# An antibody interface on ribosomal protein bS18 alanine N-acetyltransferase

A loop tryptophan, with a proline on one side and a serine on the other, is the landmark of the site examined here. It belongs to the target, the [ribosomal protein bS18]-alanine N-acetyltransferase of a Marinimicrobia bacterium.

Target sequence: MEKEVIIREAKVNDIEKIMEIERVSFENPWSKPSFFRVMVDDVTKFFVADIDGKVVGYIVYWIIEDEAHVANIAVHPEMRGRGIGKKLLEKVLLDSREKNVSCINLEVNEKNEVAKNFYFKYGFEIVGVRKRYYSGHDDALLLTKKIER

Starting antibody Fv: VH: EVQLQESGPSLVKPSQTLSLTCSVTGDYSIFYEWSWIRKFPGNKLEYMGYIIFEYLTDYHPSLKSRISITRDTSKNQHYLQLSSVTTEDTATYYCANDNRGYWGEGTLVTVSA VL: DIVLTQSPATLSVTPGDSVSLSCRASQSVSNYLHWYQQKSHESPRLLIKYASTLQSGIPSRFSGSGSGTDFTLSINSVETEDFGMYFCQQDQGLPITFGGGTKLEIK

The predicted pose of the binder on its target:
Amino acid sequence: MEKEVIIREAKVNDIEKIMEIERVSFENPWSKPSFFRVMVDDVTKFFVADIDGKVVGYIVYWIIEDEAHVANIAVHPEMRGRGIGKKLLEKVLLDSREKNVSCINLEVNEKNEVAKNFYFKYGFEIVGVRKRYYSGHDDALLLTKKIER
Amino acid sequence: EVQLQESGPSLVKPSQTLSLTCSVTGDYSIFYEWSWIRKFPGNKLEYMGYIIFEYLTDYHPSLKSRISITRDTSKNQHYLQLSSVTTEDTATYYCANDNRGYWGEGTLVTVSA
Amino acid sequence: DIVLTQSPATLSVTPGDSVSLSCRASQSVSNYLHWYQQKSHESPRLLIKYASTLQSGIPSRFSGSGSGTDFTLSINSVETEDFGMYFCQQDQGLPITFGGGTKLEIK
Repeated sequence: MEKEVIIREAKVNDIEKIMEIERVSFENPWSKPSFFRVMVDDVTKFFVADIDGKVVGYIVYWIIEDEAHVANIAVHPEMRGRGIGKKLLEKVLLDSREKNVSCINLEVNEKNEVAKNFYFKYGFEIVGVRKRYYSGHDDALLLTKKIER
Repeated sequence: EVQLQESGPSLVKPSQTLSLTCSVTGDYSIFYEWSWIRKFPGNKLEYMGYIIFEYLTDYHPSLKSRISITRDTSKNQHYLQLSSVTTEDTATYYCANDNRGYWGEGTLVTVSA
Repeated sequence: DIVLTQSPATLSVTPGDSVSLSCRASQSVSNYLHWYQQKSHESPRLLIKYASTLQSGIPSRFSGSGSGTDFTLSINSVETEDFGMYFCQQDQGLPITFGGGTKLEIK
């Protein structure tokens, strides 16, 4: 019987597990202070995916005016392919609908085919390109999902 | 692949506001941490604070009442303002994306009457 | 504030010697301890992240060890280009703090 994935607000005690995921997920990981600051900020939202008391993913996003921006999202590599990323994005979608947000924006490395396919599957479209954004050779794709009424 | 350059006055009078600009070329993002760090005479380093996103800052508690770090993303620039300076604020000031190991050349600012 | 105490304050060696620089934290910083080198008239250069992770472009004669409160930067067979200041830095807790530095100088 599979354990339920719970999406909940991040807590200070989660930060060590979040840092473990961040450091293996990104070439340019955030520092620990940044996660602490987003946790206490009134504008930024910070949620974790929890399975049986274990943090397996997280999302940081903010909503300003009628747009949501996903600043960071990751799922532990060993836990991918189990719908955890979808549940994290659904949290943004629910919050966005409650606040009459018109779109959700994010960036993804052009060579990250897994993430790109995931976002396209969930209705994100390419709206721009930032040249030489990642590691000097890889472009960043600017993706937007429009939110239906 | 990031280059940072500090600019601003090298001499500031006590009680004035110290204002410095950091200009960044290369890989710039609001999702990176952009910091100001200073080195006092005697080689003591102090992490003054940083900015991430359009707005989120973290400041050293001893400076919180006098410091402001802001940015202009259209110019790839960050700004440090430190108000009510005293001679104790004399230092070499660096801007950095220090988590990734990128630092500016530093600029010496002397606070003197 | 988490205080980082570096020792010795000055270390005089001959090129070819192997040396160890100490950084001690006033409370546990886990492995959130990083090492910088700063030569005269240069900006700090990141050597080691997370206690032991050697950064790209840094010679393999540099290594880091430790966790919690006691950390060591080691240089195996010091070269003339290695003389200068060495700082440790922690970002386990706020505010982010640096050690007072160790000056590595020629004997």

All structures are predicted, and every change in binding is a computational judgement of them rather than a measurement. Numbering runs sequentially along each chain. Each mutant is compared with its parent, the best design so far.

## Light-chain CDR3 and heavy-chain CDR2

Once light-chain Asp91Phe is made, the predicted interaction with the target is severely undermined. The aspartate rests against target Pro33, whereas the phenylalanine cannot be placed with confidence. The ring may be too bulky here, although the uncertain structure leaves the cause open.

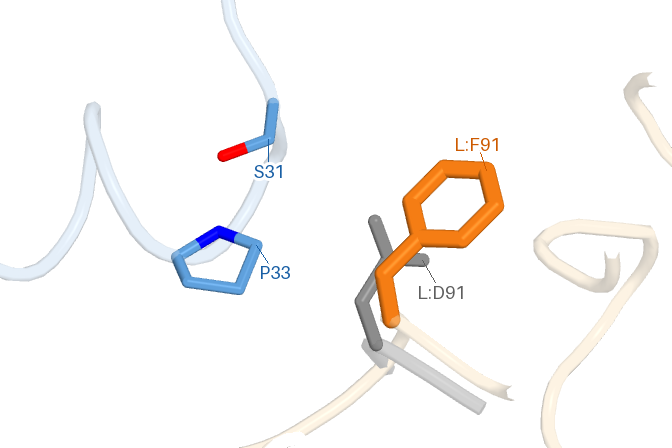
Light-chain Asp91Phe, with the old side chain in gray, the new one in orange, and target Ser31 and Pro33 in blue. These views use one predicted model apiece and draw its polar contacts as dashes; the discussion ignores those that don't recur across predictions.

For binding to the target, heavy-chain Leu56Thr is predicted to be harmful. Leucine lies across target Arg37, Val38 and Asp41, while threonine offers only a hydrogen bond to Asp41. Neighbouring binder residues also lose contact with target Trp30, Val43 and Ala71, so the polar bond seems a poor exchange for the packing.

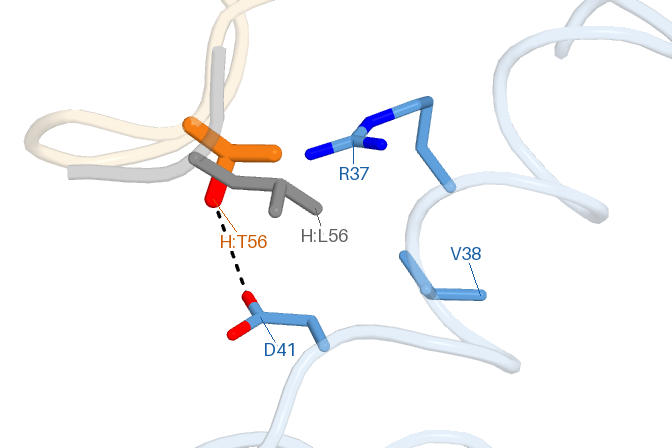
Heavy-chain Leu56Thr beside target Arg37, Val38 and Asp41.

Together, heavy-chain Ile52Leu and light-chain Gln92Asp leave the modelled hold on the target tighter. The aspartate turns a hydrogen bond with target Lys32 into a salt bridge. The leucine gives up isoleucine's contact with target Trp30 and only grazes Ser34 and Val38. Charge pairing is a plausible source of the gain, but neither replacement is tested alone. Both pass into the new parent.

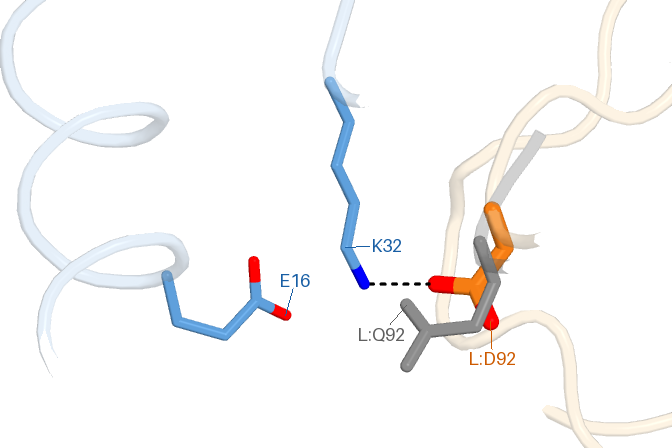
Light-chain Gln92Asp beside target Glu16 and Lys32.

## In and around the CDR1 loops

In terms of predicted binding, heavy-chain Phe31Leu improves on the parent. Leucine keeps the backbone hydrogen bond to target Trp30 and the contact with Ala71, but no longer reaches Trp62 or Glu107. Heavy-chain Tyr55 now settles against target Trp62 and Ile64, while heavy-chain Asp27 loses a salt bridge to target Arg132. The smaller hydrophobic side chain may let the adjacent loop seat better, and it is carried forward.

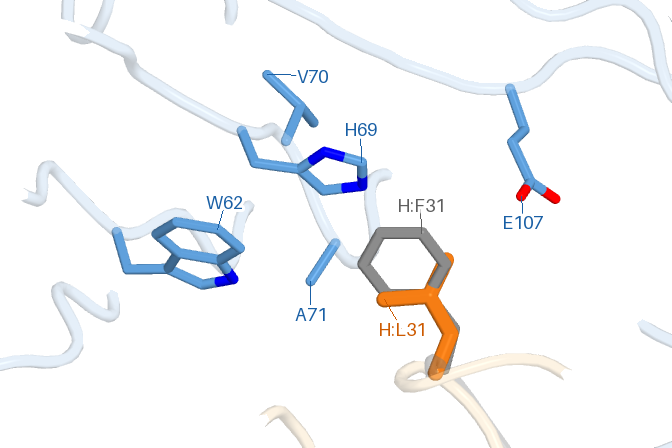
Heavy-chain Phe31Leu among target Trp62, His69, Val70, Ala71 and Glu107.

Under light-chain Tyr32Asn, computed affinity goes down. Tyrosine hydrogen-bonds to target Glu16 and spreads its ring over Glu16, Met19 and Lys32. Asparagine merely brushes Lys32, and is apparently too short to supply either the bond or the broad contact.

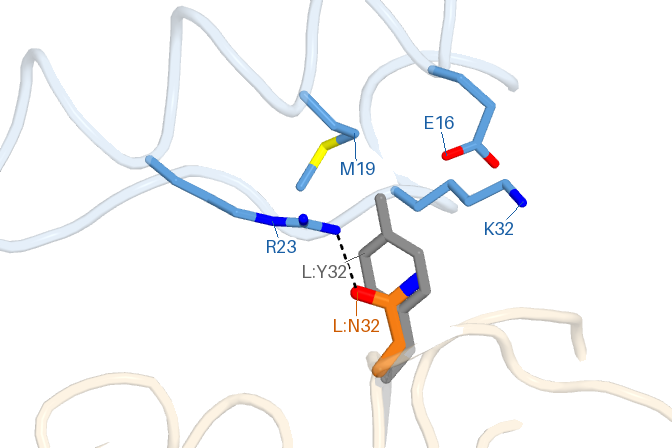
Light-chain Tyr32Asn facing target Glu16, Met19, Arg23 and Lys32.

With heavy-chain Trp34Tyr in place, the predicted interaction is essentially preserved. Neither aromatic residue makes lasting contact with the target, which probably explains the tolerance, despite some contacts lost elsewhere. The parent keeps its tryptophan.

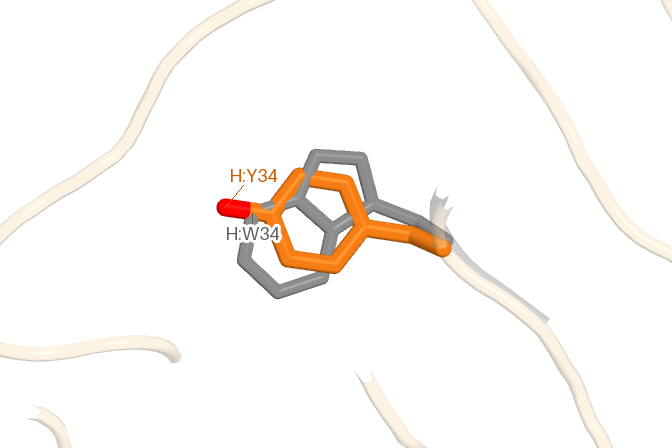
Heavy-chain Trp34Tyr, with no target residue near enough to be drawn.

## The heavy-chain loops against the target's strands

Heavy-chain Tyr55Trp is predicted to benefit binding. Tyrosine contacts target Val43, Trp62 and Ile64 and hydrogen-bonds to Thr44. Tryptophan lies against all of these and makes its hydrogen bond to target Asp41 instead, so its broad ring and NH group appear to suit a hydrophobic patch with an acidic edge. Elsewhere, heavy-chain Leu52 meets target Trp30, and heavy-chain Asp27 regains its salt bridge to target Arg132. This mutant becomes the parent.

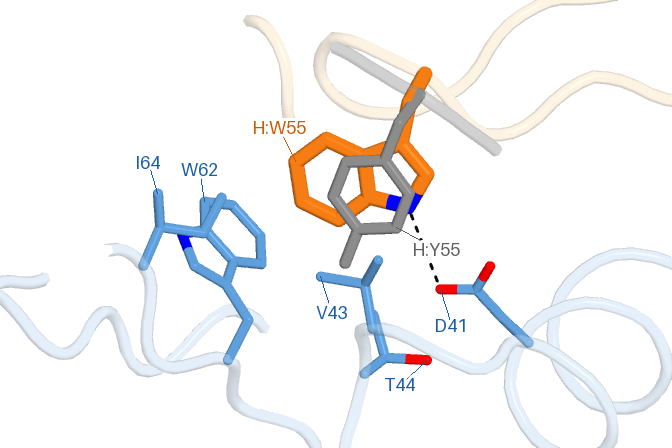
Heavy-chain Tyr55Trp with target Asp41, Val43, Thr44, Trp62 and Ile64.

Heavy-chain Phe53Thr leaves the modelled hold far looser. Phenylalanine sits among target Trp30, Val38, Thr44, Trp62 and Ala71, of which threonine reaches only Trp62. The small polar side chain probably leaves a largely hydrophobic pocket unfilled, and new contacts from heavy-chain CDR1 do not compensate.

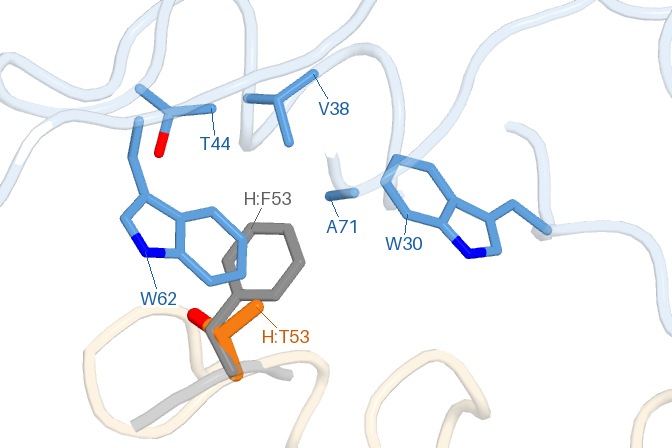
Heavy-chain Phe53Thr among target Trp30, Val38, Thr44, Trp62 and Ala71.

In computed binding, heavy-chain Leu31Gln is a step backward. The backbone hydrogen bond to target Trp30 and the packing against Ala71 both disappear, leaving a glancing contact with target Tyr133. Since phenylalanine and leucine each maintain those interactions, the position seems to need a nonpolar side chain, with leucine the better fit.

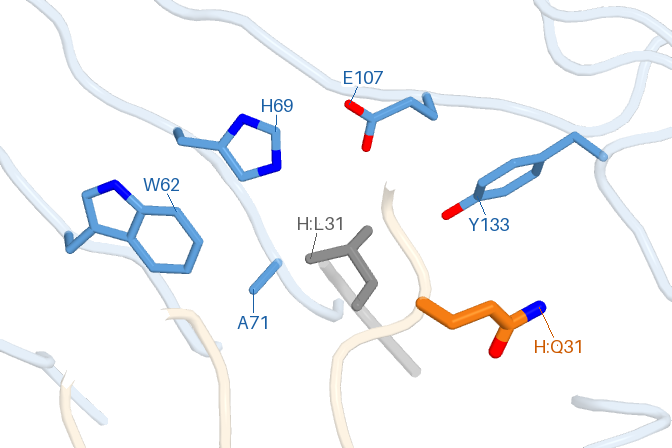
Heavy-chain Leu31Gln with target Trp62, His69, Ala71, Glu107 and Tyr133.

Under heavy-chain Trp55Glu, predicted affinity falls. Glutamate holds none of tryptophan's contacts, although adjacent heavy-chain Glu54 now meets target Trp62 and Ile64. A carboxylate is presumably ill suited to a nonpolar surface bordered by target Asp41.

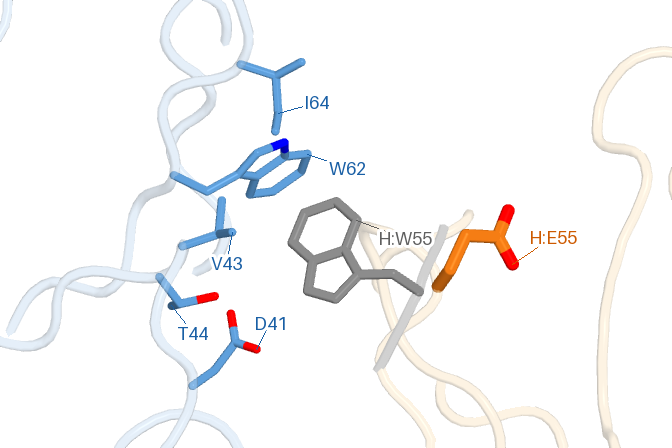
Heavy-chain Trp55Glu with target Asp41, Val43, Thr44, Trp62 and Ile64.

## Across the target's helices and neighbouring surfaces

Once heavy-chain Asp58Gly and Tyr102Val are made, the modelled interaction stays much as in the parent. Glycine gives up a salt bridge and close packing with target Arg37, and valine loses tyrosine's hydrogen bond to target His137. These polar links may contribute little, or new heavy-chain contacts with target Asn28 and Trp30 may offset their loss. Neither replacement is retained.

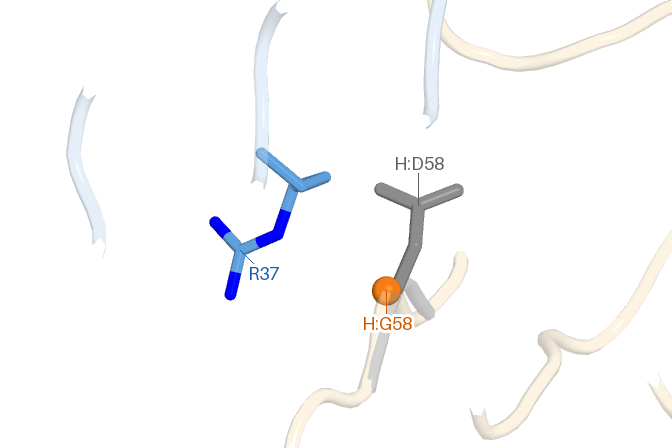
Heavy-chain Asp58Gly beside target Arg37.

For predicted binding, heavy-chain Trp55Met is harmful. Methionine finds no stable contact on the patch that tryptophan covers, and heavy-chain Leu52 separates from target Trp30. Hydrophobicity alone thus appears insufficient, since the flat rings of tyrosine and tryptophan engage this surface and the flexible chain does not.

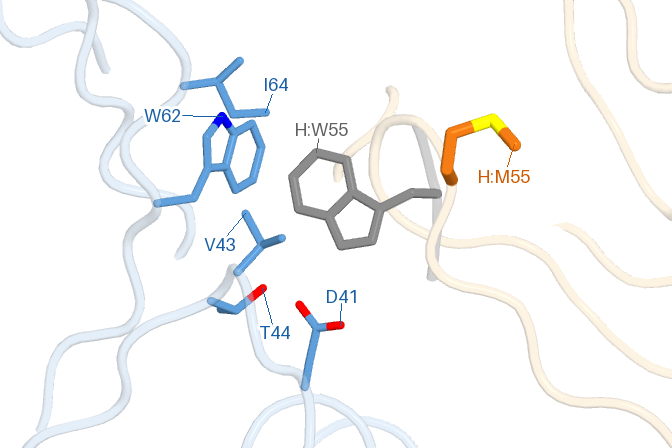
Heavy-chain Trp55Met with target Asp41, Val43, Thr44, Trp62 and Ile64.

Heavy-chain Gly26Lys with light-chain Ile96Trp leaves the computed hold looser. Lysine loses glycine's faint contact with target Ser135, while tryptophan, like isoleucine, rests on target Pro33. Light-chain Asp91, however, parts from that proline, and heavy-chain Tyr50 loses its hydrogen bond to the backbone of target Ser34. Crowding by the larger ring is possible, but the effects of the two replacements cannot be separated.

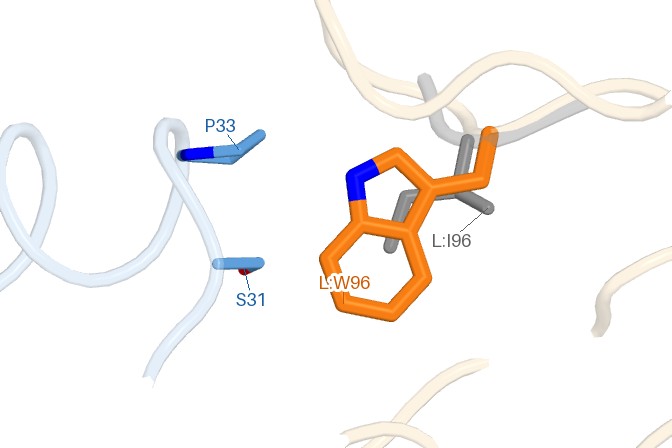
Light-chain Ile96Trp beside target Ser31 and Pro33.

In terms of predicted binding, heavy-chain Trp55Val with light-chain Tyr50Lys is a large step backward. Valine makes no persistent contact where tryptophan lies in the parent. Lysine stays against target Arg23, bringing like charges together, and loses tyrosine's contact with target Pro29. Heavy-chain packing on target Arg37, Val38 and Trp62 also recedes. Lost surface and repulsion may both contribute, in unknown proportions.

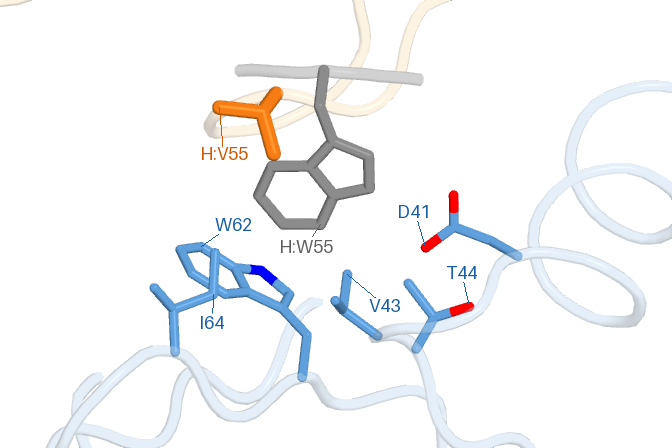
Heavy-chain Trp55Val with target Asp41, Val43, Thr44, Trp62 and Ile64.

## The interface as a whole

The best design combines heavy-chain Phe31Leu, Ile52Leu and Tyr55Trp with light-chain Gln92Asp. Its interface is modelled with confidence, and its predicted binding is far better than that of the starting antibody.

Final sequence: VH: EVQLQESGPSLVKPSQTLSLTCSVTGDYSILYEWSWIRKFPGNKLEYMGYILFEWLTDYHPSLKSRISITRDTSKNQHYLQLSSVTTEDTATYYCANDNRGYWGEGTLVTVSA VL: DIVLTQSPATLSVTPGDSVSLSCRASQSVSNYLHWYQQKSHESPRLLIKYASTLQSGIPSRFSGSGSGTDFTLSINSVETEDFGMYFCQQDDGLPITFGGGTKLEIK

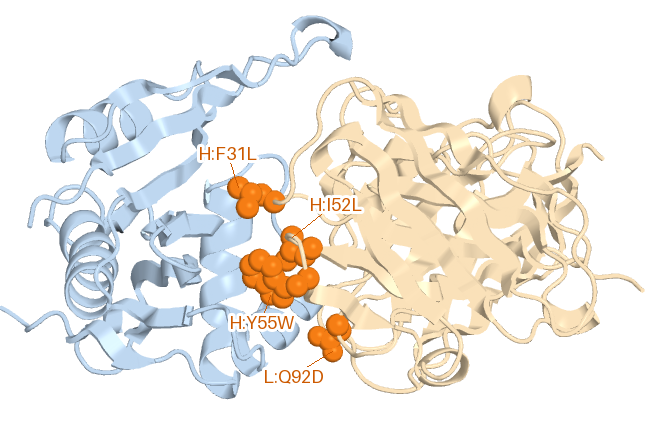
The final complex, with the target in pale blue, the binder in pale orange and the side chains that differ from the start as orange spheres.

The predictions favor a hydrophobic heavy-chain core. It places phenylalanine at 53 in the pocket lined by target Trp30 and Trp62, and tryptophan at 55 across target Val43, Trp62 and Ile64, bonded to Asp41. Leucines at heavy-chain 31 and 56 cover target Ala71 and Val38, respectively. On the light chain, the predictions favor tyrosine at 32 against target Glu16 and Met19 and, on the evidence of a paired replacement, aspartate at 92 opposite target Lys32.

Heavy-chain positions 34, 58 and 102 appear tolerant of the replacements tried. The changes to avoid are small or polar side chains in the core, loss of the ring at heavy-chain 55 or light-chain 32, and a bulky ring at light-chain 91. Less certainly, the predictions also disfavor extra bulk at light-chain 96 and a positive charge beside target Arg23.